Biochemist: What is the target, and where does the binder sit?

Structural biologist: It is a GntR family transcriptional regulator from Sphingobium chlorophenolicum. The site is largely helical, with hydrophobic patches among many arginines, and the second and third helices of a 92-residue minibinder lie against it. All structures and binding changes here are computed, not measured.

Biochemist: The target sequence is: MEAGLEFEPAGAARKVVLGILSGLDERQLVPGQRLAETELALRYDVGRNAVREAMQHLSVRGIIELEANRSPSIRKLDLAESMEVLDVAEAMTALAARTAAGRYEERLHGKLLREVLQRLDVAAAEREEGAFNAARRQFYRALLRIGDNRELRRLFPSVGMHIIHVQYSASDLQQVRHRDYADMAAAIMKKDAGPAEERARRHVDNVRTAIADWHARRSNRVMGRR

The starting binder, our first lead, is: MRKKIKELVEEILKLLESKDPDQYELEEEAFELIFKMDDLIYGSGHSISPKFRFMLFMVIEYLEEYLDNGPSSGEEVLEKLMEELLEELKKN

Here is the predicted structure of the unmutated complex.
Amino acid sequence: MEAGLEFEPAGAARKVVLGILSGLDERQLVPGQRLAETELALRYDVGRNAVREAMQHLSVRGIIELEANRSPSIRKLDLAESMEVLDVAEAMTALAARTAAGRYEERLHGKLLREVLQRLDVAAAEREEGAFNAARRQFYRALLRIGDNRELRRLFPSVGMHIIHVQYSASDLQQVRHRDYADMAAAIMKKDAGPAEERARRHVDNVRTAIADWHARRSNRVMGRR
Amino acid sequence: MRKKIKELVEEILKLLESKDPDQYELEEEAFELIFKMDDLIYGSGHSISPKFRFMLFMVIEYLEEYLDNGPSSGEEVLEKLMEELLEELKKN
């Protein structure tokens, strides 16, 4: 019987989860990268059990792949896998926009939504990827709070969009996403639920096109280097 | 930078001391704090160490959890993070 395992402080596994998410956002960690358990334990000053627990949490969120007899790795999506993530994202984004439009009240929600849009505008104009990703997260958080559907808010992070935005976060994708968010917000502020839903679906279609183009460019470079 | 982080800590501690806050007021205050932290992390002309950057990321995440799940969730971790931020400021 194994005994005497060291107990970790509360929140140790969450510290590792947040460390990996921030590392991805700052490109200190990349899709496909193997994650050595001992290195992570040292980096975040936590025990091995906390690292293992963090890997389980990240796996559920679609960030990490767990493989038998191998170190975990950060998920790296091919085109087909990316489209499957986007299929689910479309349904959830459409619902988020529609419910936000249905519950929007200028007095309660207008200041917040406009502030997020302004921050998206500035980040896009300055080509600041980290700032844009932060503002994008706050945009969806605002929609989810306006729509006030607790089940949708609970499920939204598990869709896997984080890895999409890390893997495909080139400046071209920022420009596509920026315009789409403004279009969704305009419909929401008019309380037009149908148009808000449609613009959310169009946003995901635009992301699909951008991702398909990204893969096509990489395939052409491989074929062309003969 | 030190002054801004000290002010941030004071604002967060004041927010945590509120009893039975109106949910909308709480959300408004929390978003303003998150925006201030985003400015510290990503703002041009700011130099912030990787350690402070990670600590601010953690504060954002736990503040968001506090909003979603209420005062009984994440409050103790936020208070500990505030102590750690102040301690790190002393080290220079």
């Amino acid at each position: 019987m194994e005994a005497g395992l060291e107990f970790e402080p509360a929140g140790a596994a969450r510290k590792v989860v947040l460390g990996i998410l921030s590392g991805l956002d700052e490109r200190q960690l990349v899709p496909g990268q193997r994650l050595a358990e001992t290195e992570l334990a040292l980096r975040y000053d936590v025990g091995r059990n906390a690292v293992r627990e963090a890997m389980q949490h990240l796996s559920v969120r679609g960030i990490i792949e767990l493989e038998a007899n191998r170190s975990p790795s950060i998920r790296k999506l091919d085109l087909a896998e990316s489209m499957e993530v986007l299929d689910v994202a479309e349904a959830m984004t459409a619902l988020a926009a529609r419910t936000a439009a249905g519950r929007y009240e200028e007095r309660l929600h207008g200041k917040l939504l406009r502030e997020v849009l302004q921050r998206l505008d500035v980040a896009a104009a300055e080509r600041e990827e980290g700032a844009f990703n932060a503002a994008r997260r706050q945009f969806y958080r605002a929609l989810l709070r306006i729509g006030d559907n607790r089940e949708l808010r609970r499920l939204f992070p598990s869709v896997g969009m984080h890895i999409i935005h890390v893997q495909y976060s080139a400046s071209d994708l920022q420009q596509v996403r920026h315009r789409d968010y403004a279009d969704m917000a305009a419909a929401i502020m008019k309380k037009d639920a149908g148009p808000a839903e449609e613009r959310a679906r169009r946003h995901v279609d635009n992301v699909r096109t951008a991702i398909a183009d990204w893969h096509a460019r990489r395939s052409n470079r491989v074929m062309g280097r003969r | 930078m030190r002054k801004k982080i000290k002010e941030l800590v004071e604002e967060i501690l004041k927010l945590l001391e509120s009893k039975d806050p109106d949910q909308y007021e709480l959300e408004e205050e929390a978003f303003e704090l998150i925006f201030k932290m985003d400015d510290l992390i990503y703002g041009s002309g700011h130099s912030i160490s990787p350690k402070f950057r990670f600590m601010l990321f953690m504060v954002i995440e736990y503040l968001e959890e506090y909003l979603d799940n209420g005062p009984s969730s994440g409050e103790e971790v936020l208070e500990k993070l505030m102590e750690e931020l102040l301690e790190e400021l002393k080290k220079n």

Which is predicted to bind more tightly, the Y24E mutant or that lead?

Structural biologist: The lead. Binder Tyr24 rests against target Leu108 and hydrogen-bonds to its backbone. Glu24 still touches the leucine but loses the bond, which may explain the drop.

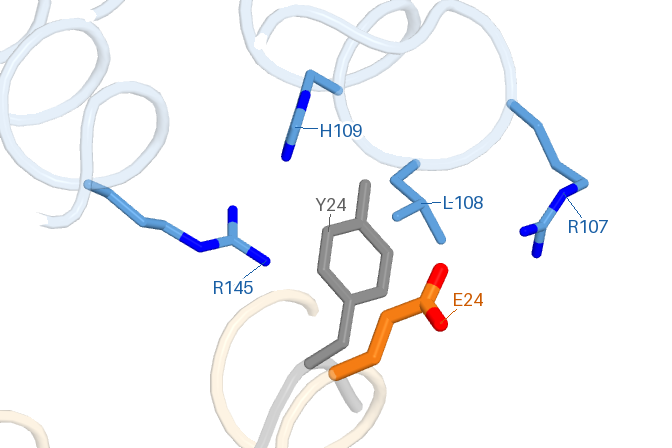
Y24E beside target Leu108 and Arg145, with the old side chain gray, the new one orange and target residues blue. These views use one predicted model apiece and draw its polar contacts as dashes; the description keeps to bonds found in a majority of the models.

Biochemist: Does Y24L+F57Y make a better binder?

Structural biologist: No, a worse one is predicted. Binder Leu24 touches target Leu108, but its side chain cannot hydrogen-bond. Binder Tyr57 meets target Ser22 as phenylalanine does. The missing bond is a plausible cause, though the replacements are not separated.

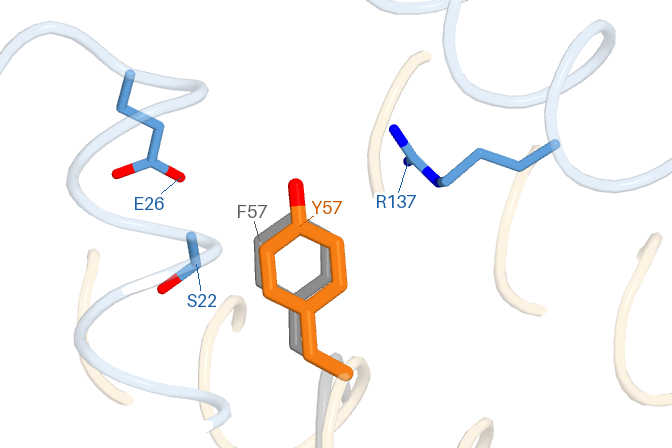
F57Y with target Ser22, Glu26 and Arg137.

Biochemist: Does Y24D+L78N enhance binding?

Structural biologist: Yes, it enhances predicted binding and becomes the current lead. Binder Asp24 trades target Leu108 for a salt bridge and backbone hydrogen bond with Arg145. Asn78, in a binder loop, only grazes target Arg14. Binder Leu67 and Asp68 release target Arg145, with Leu67 moving to Arg141 and Arg153. Aspartate may place its charge better than the longer glutamate, but neither replacement is isolated.

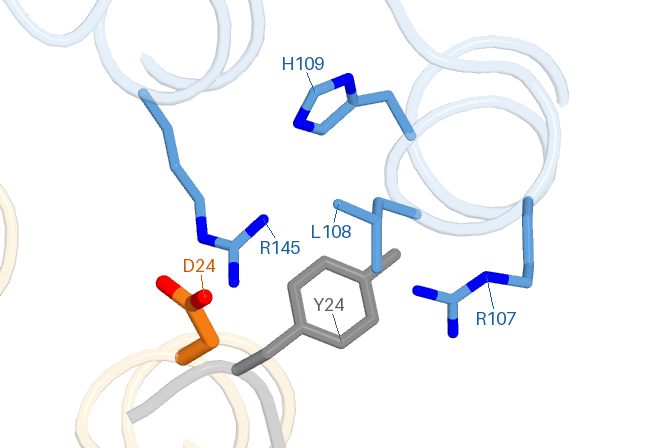
Y24D with target Leu108 and Arg145.

Biochemist: Is E28Y+F35K+F54V+L67M better, worse or the same as the current lead?

Structural biologist: Far worse in the prediction, with no reliable placement on the target. In the lead, binder Phe35 nestles among target Leu112, Glu115, Val116, Arg119 and Gln138. Lysine would bring positive charge into that partly greasy pocket beside an arginine, although the other replacements could also contribute.

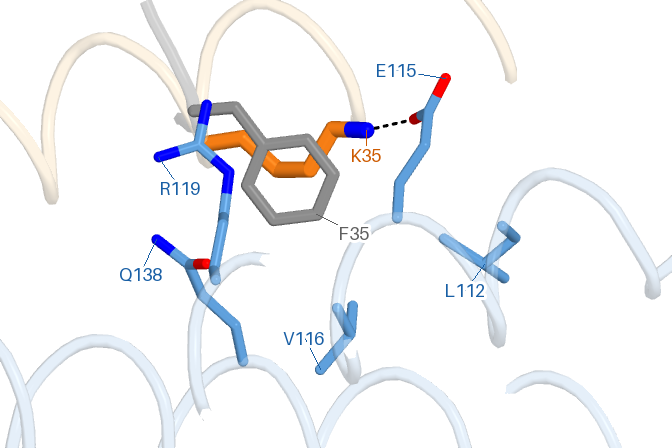
F35K with target Leu112, Val116 and Arg119.

Biochemist: True or false: F57N would outperform the current lead.

Structural biologist: False, it is predicted to underperform. Binder Phe57 lies against target Ser22 and Glu26, which the smaller asparagine hardly reaches. Binder Tyr42 also loses target Ala134, so reduced packing is a likely cause.

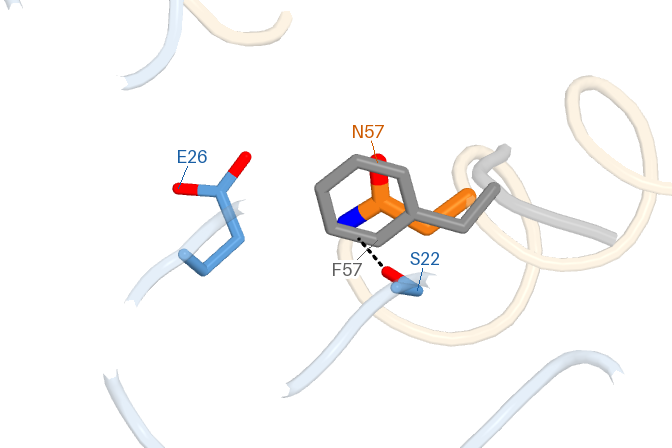
F57N with target Ser22 and Glu26.

Biochemist: Does E28R+E32Y+F54Y+D68Q gain or lose affinity?

Structural biologist: It loses predicted affinity and docks differently. Binder Glu32 and Asp68 give up salt bridges to target Lys111 and Arg141, while binder position 54 leaves target Lys15, Gly19 and Tyr44 for Met1. New contacts, including a hydrogen bond from binder Tyr32 to target Glu115, apparently do not compensate.

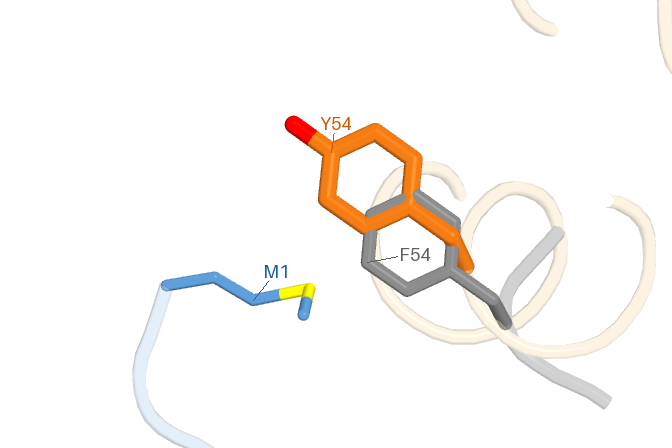
F54Y with target Met1, the old binder overlaid on the new pose.

Biochemist: Compare E28S+E64N+L67I+N78S with the current lead: which binds more tightly?

Structural biologist: The lead does, as modelled. Binder Glu64 forms salt bridges with target Arg137 and Arg141 and a hydrogen bond with Gln138. Neutral Asn64 bonds to target Arg145 instead, the binder shifts, and its Asp68 loses the bridge to Arg141. Poorer charge pairing may be responsible.

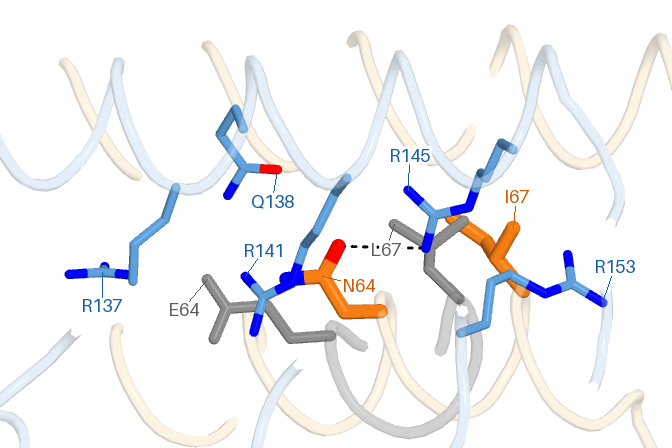
E64N+L67I with target Arg137, Gln138, Arg141 and Arg145.

Biochemist: Does E27A+F35Y+R53P+L81Q improve the binder?

Structural biologist: No, it is predicted to be far worse, and no dependable complex emerges. The replacements remove the charges that pair binder Glu27 with target Arg145 and Arg153, and binder Arg53 with target Glu26. Proline may also disturb the third helix, and tyrosine adds a hydroxyl to the pocket around binder position 35.

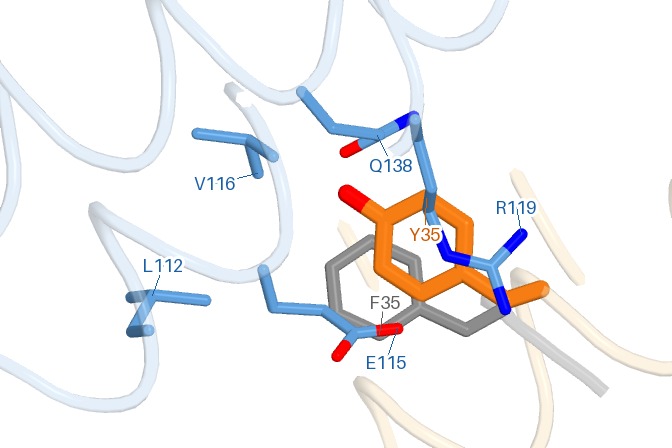
F35Y overlaid on the earlier design's pose, with target Leu112, Val116 and Arg119.

Biochemist: Does Y42N+R53Q+F54Y+G70H strengthen binding?

Structural biologist: No, predicted binding falls sharply, leaving the docking uncertain. Binder Tyr42 covers target Gly130, Ala131 and Ala134, small residues that let a ring lie close. Asparagine would probably cover less, and binder Gln53 cannot form a salt bridge with target Glu26. The individual effects remain unresolved.

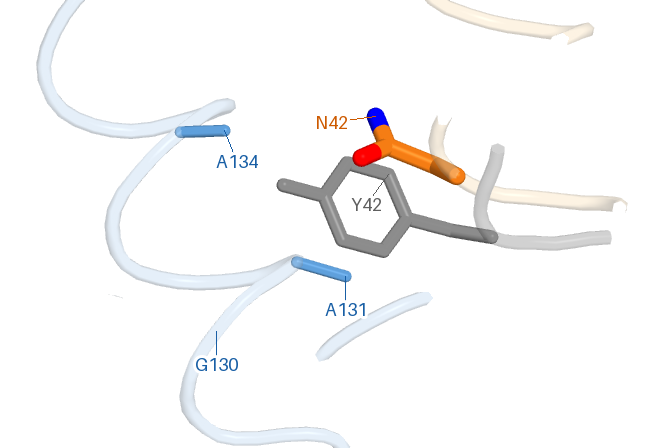
Y42N with target Gly130, Ala131 and Ala134.

Biochemist: Is E27Y+F35W+D39I+G70W better, worse or the same?

Structural biologist: Far worse, as computed, with a shifted binder. Its Trp35 leaves target Leu112 and Val116 and reaches Ala134 and Ala135, perhaps because it is too bulky for the pocket. Binder Tyr27 and Ile39 also forfeit salt bridges, the former to target Arg145 and Arg153, the latter to Arg119.

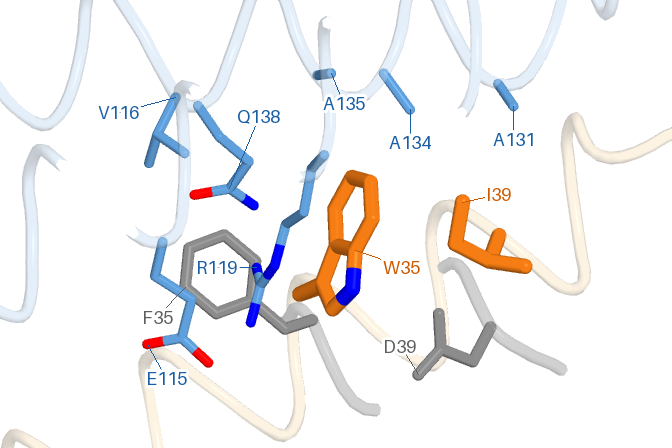
F35W+D39I with target Val116, Arg119, Ala131 and Ala134.

Biochemist: True or false: Y42F would beat the current lead.

Structural biologist: False, it is expected to fall far short, with no trustworthy binding arrangement. Only a hydroxyl is removed, and the lead shows binder Tyr42 simply packing against target Gly130, Ala131 and Ala134. Those contacts do not explain so large a loss.

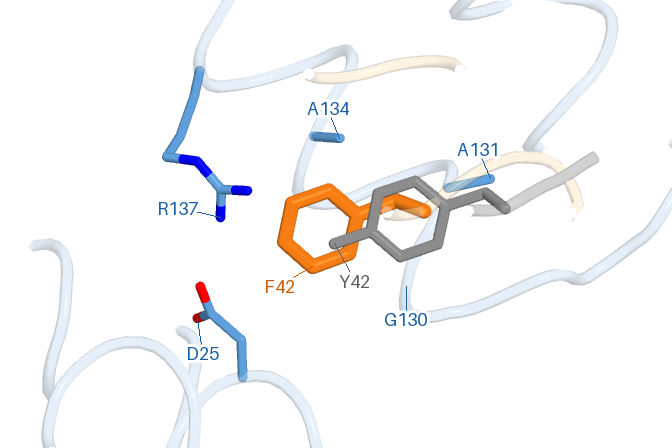
Y42F with target Asp25, Gly130, Ala131 and Ala134.

Biochemist: Tell me whether E65Q+D68Q gains or loses affinity.

Structural biologist: It loses a great deal of predicted affinity. Binder Glu65 and Asp68 form salt bridges with target Arg14 and Arg141. Gln65 still touches Arg14, and Gln68 moves to target Arg154 and Pro157, but both bridges vanish. That suggests charge matters here beyond mere contact.

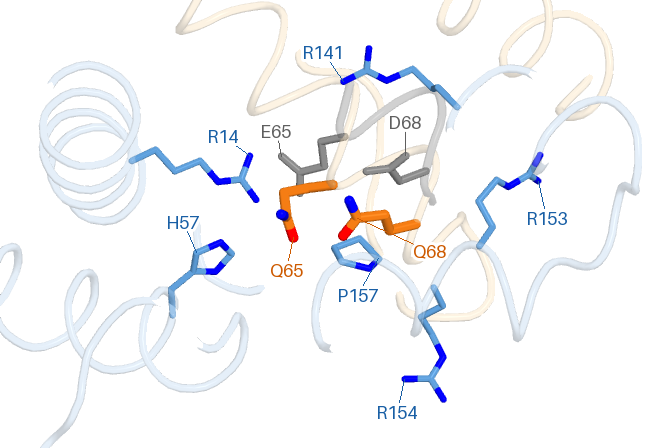
E65Q+D68Q with target Arg14, Arg141, Arg154 and Pro157.

Biochemist: Which binds more tightly, D38E+L67I or the current lead?

Structural biologist: The lead, by a wide predicted margin; the mutant cannot be placed with confidence. Binder Asp38 only skims target Arg119 and Ala134, while binder Leu67 touches target Arg141 and makes a backbone hydrogen bond with Arg153. A longer acid or a side chain branched near the backbone might disturb that fit.

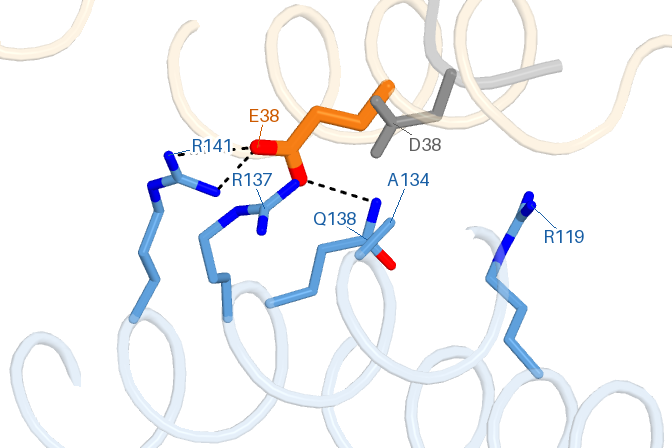
D38E with target Arg119, Ala134 and Gln138.

Biochemist: Does R53N make a better binder?

Structural biologist: No, a far worse one is predicted, with no convincing docked position. Binder Arg53 pairs with target Glu26 in the lead. Asparagine lacks both the reach and the charge, suggesting that this lead depends on the bridge.

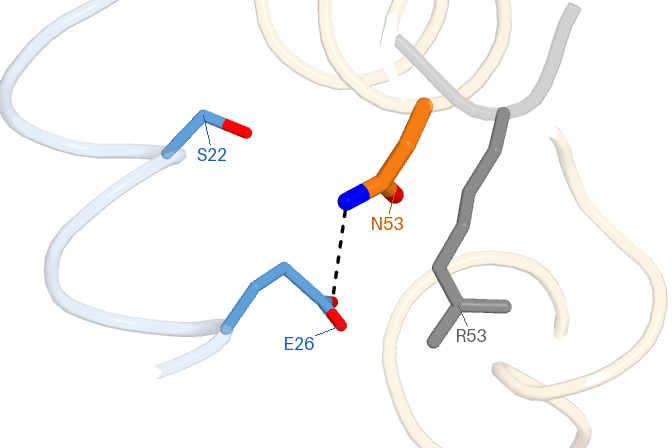
R53N with target Ser22 and Glu26.

Biochemist: Does D38M+F57N+E61F+N69Y enhance binding?

Structural biologist: Yes, modelled binding improves, making this the current lead. Binder Met38 settles against target Ala134 and Ala135. Where binder Glu61 touches target Leu18, Phe61 spreads across Leu21, Ser22, Asp25, Arg137 and His162. Binder Asn57 hydrogen-bonds to target Ser22 and Asp25, while binder Tyr69 makes only glancing contact. Since F57N alone is unfavorable, the new hydrophobic packing may offset its cost or position it better.

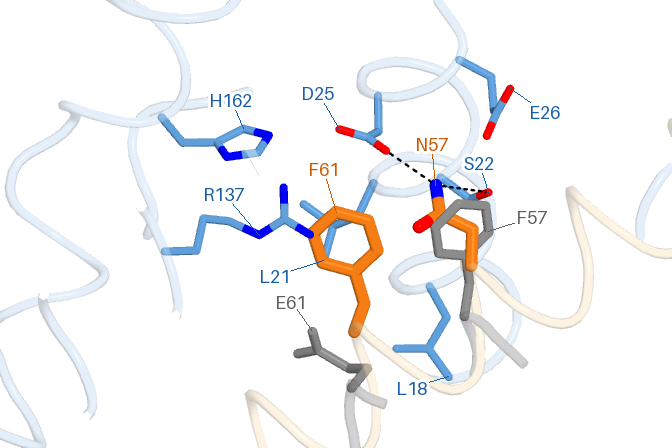
F57N+E61F with target Leu21, Ser22, Asp25, Arg137 and His162.

Biochemist: Is F31W+E64Q better, worse or the same as that lead?

Structural biologist: Worse, by prediction. Binder Trp31 keeps target Leu112 and Arg141 but exchanges Arg145 for Ala142. Binder Gln64 retains the hydrogen bond to target Gln138 but loses the salt bridges to Arg137 and Arg141. Either the added bulk or the lost charge could matter.

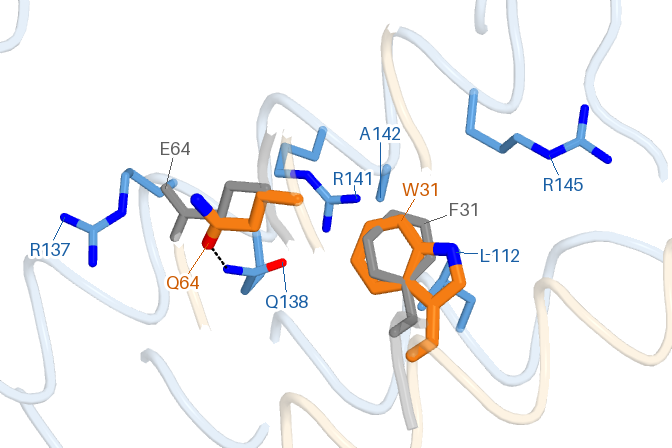
F31W+E64Q with target Leu112, Arg137, Arg141 and Arg145.

Biochemist: True or false: E29K would outperform the current lead.

Structural biologist: True, it is predicted to, and it takes over as lead. Neither side chain at binder position 29 touches the target steadily. The binder shifts: its Phe31 gains target Ala142 and its Glu32 pairs with target Lys111. However, its Arg53 loses target Glu26 and its Lys36 nears the like-charged target Arg119. The effect seems indirect, and the contacts do not clearly explain it.

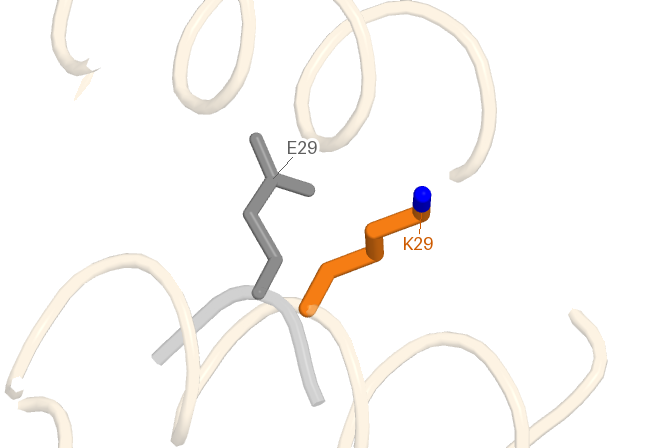
E29K, with no target residue close enough to be drawn.

Biochemist: Which design is best overall?

Structural biologist: The one carrying Y24D+E29K+D38M+F57N+E61F+N69Y+L78N. It is predicted to bind far better than the start, with a confidently modelled interface. Its sequence is: MRKKIKELVEEILKLLESKDPDQDELEEKAFELIFKMMDLIYGSGHSISPKFRFMLNMVIFYLEEYLDYGPSSGEEVNEKLMEELLEELKKN

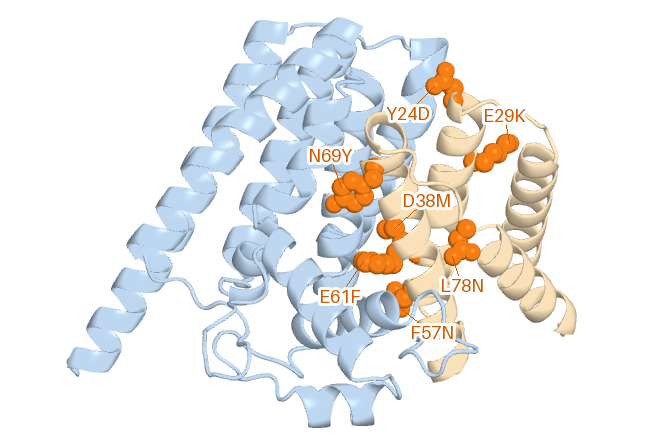
The whole final complex, with the target pale blue, the binder pale orange and side chains that differ from the start as orange spheres.

Biochemist: So what does this target want from a binder?

Structural biologist: The predictions favor acids facing its basic residues. Binder Asp24 and Glu27 meet target Arg145, and binder Glu64 and Asp68 meet target Arg141. Binder Glu32, Asp39 and Glu65 pair with target Lys111, Arg119 and Arg14, respectively.

They also favor well-fitted hydrophobic and aromatic side chains: binder Phe31 and Phe35 around target Leu112, binder Met38 and Tyr42 over the target's alanine patch, and binder Phe54 and Met58 against target Lys15 and Leu18. Binder Phe61 ends up against target Arg14, Val17 and Arg61.

They disfavor neutralizing the paired acids, enlarging binder Phe31 or Phe35, or making position 35 polar, though that evidence comes from combined replacements. Single replacements argue for keeping the binder's Tyr42 hydroxyl and its Arg53, even though that arginine's bridge is absent from the final complex. Asparagine at binder position 57 is favored only alongside other replacements, so it should be judged together with its neighbors.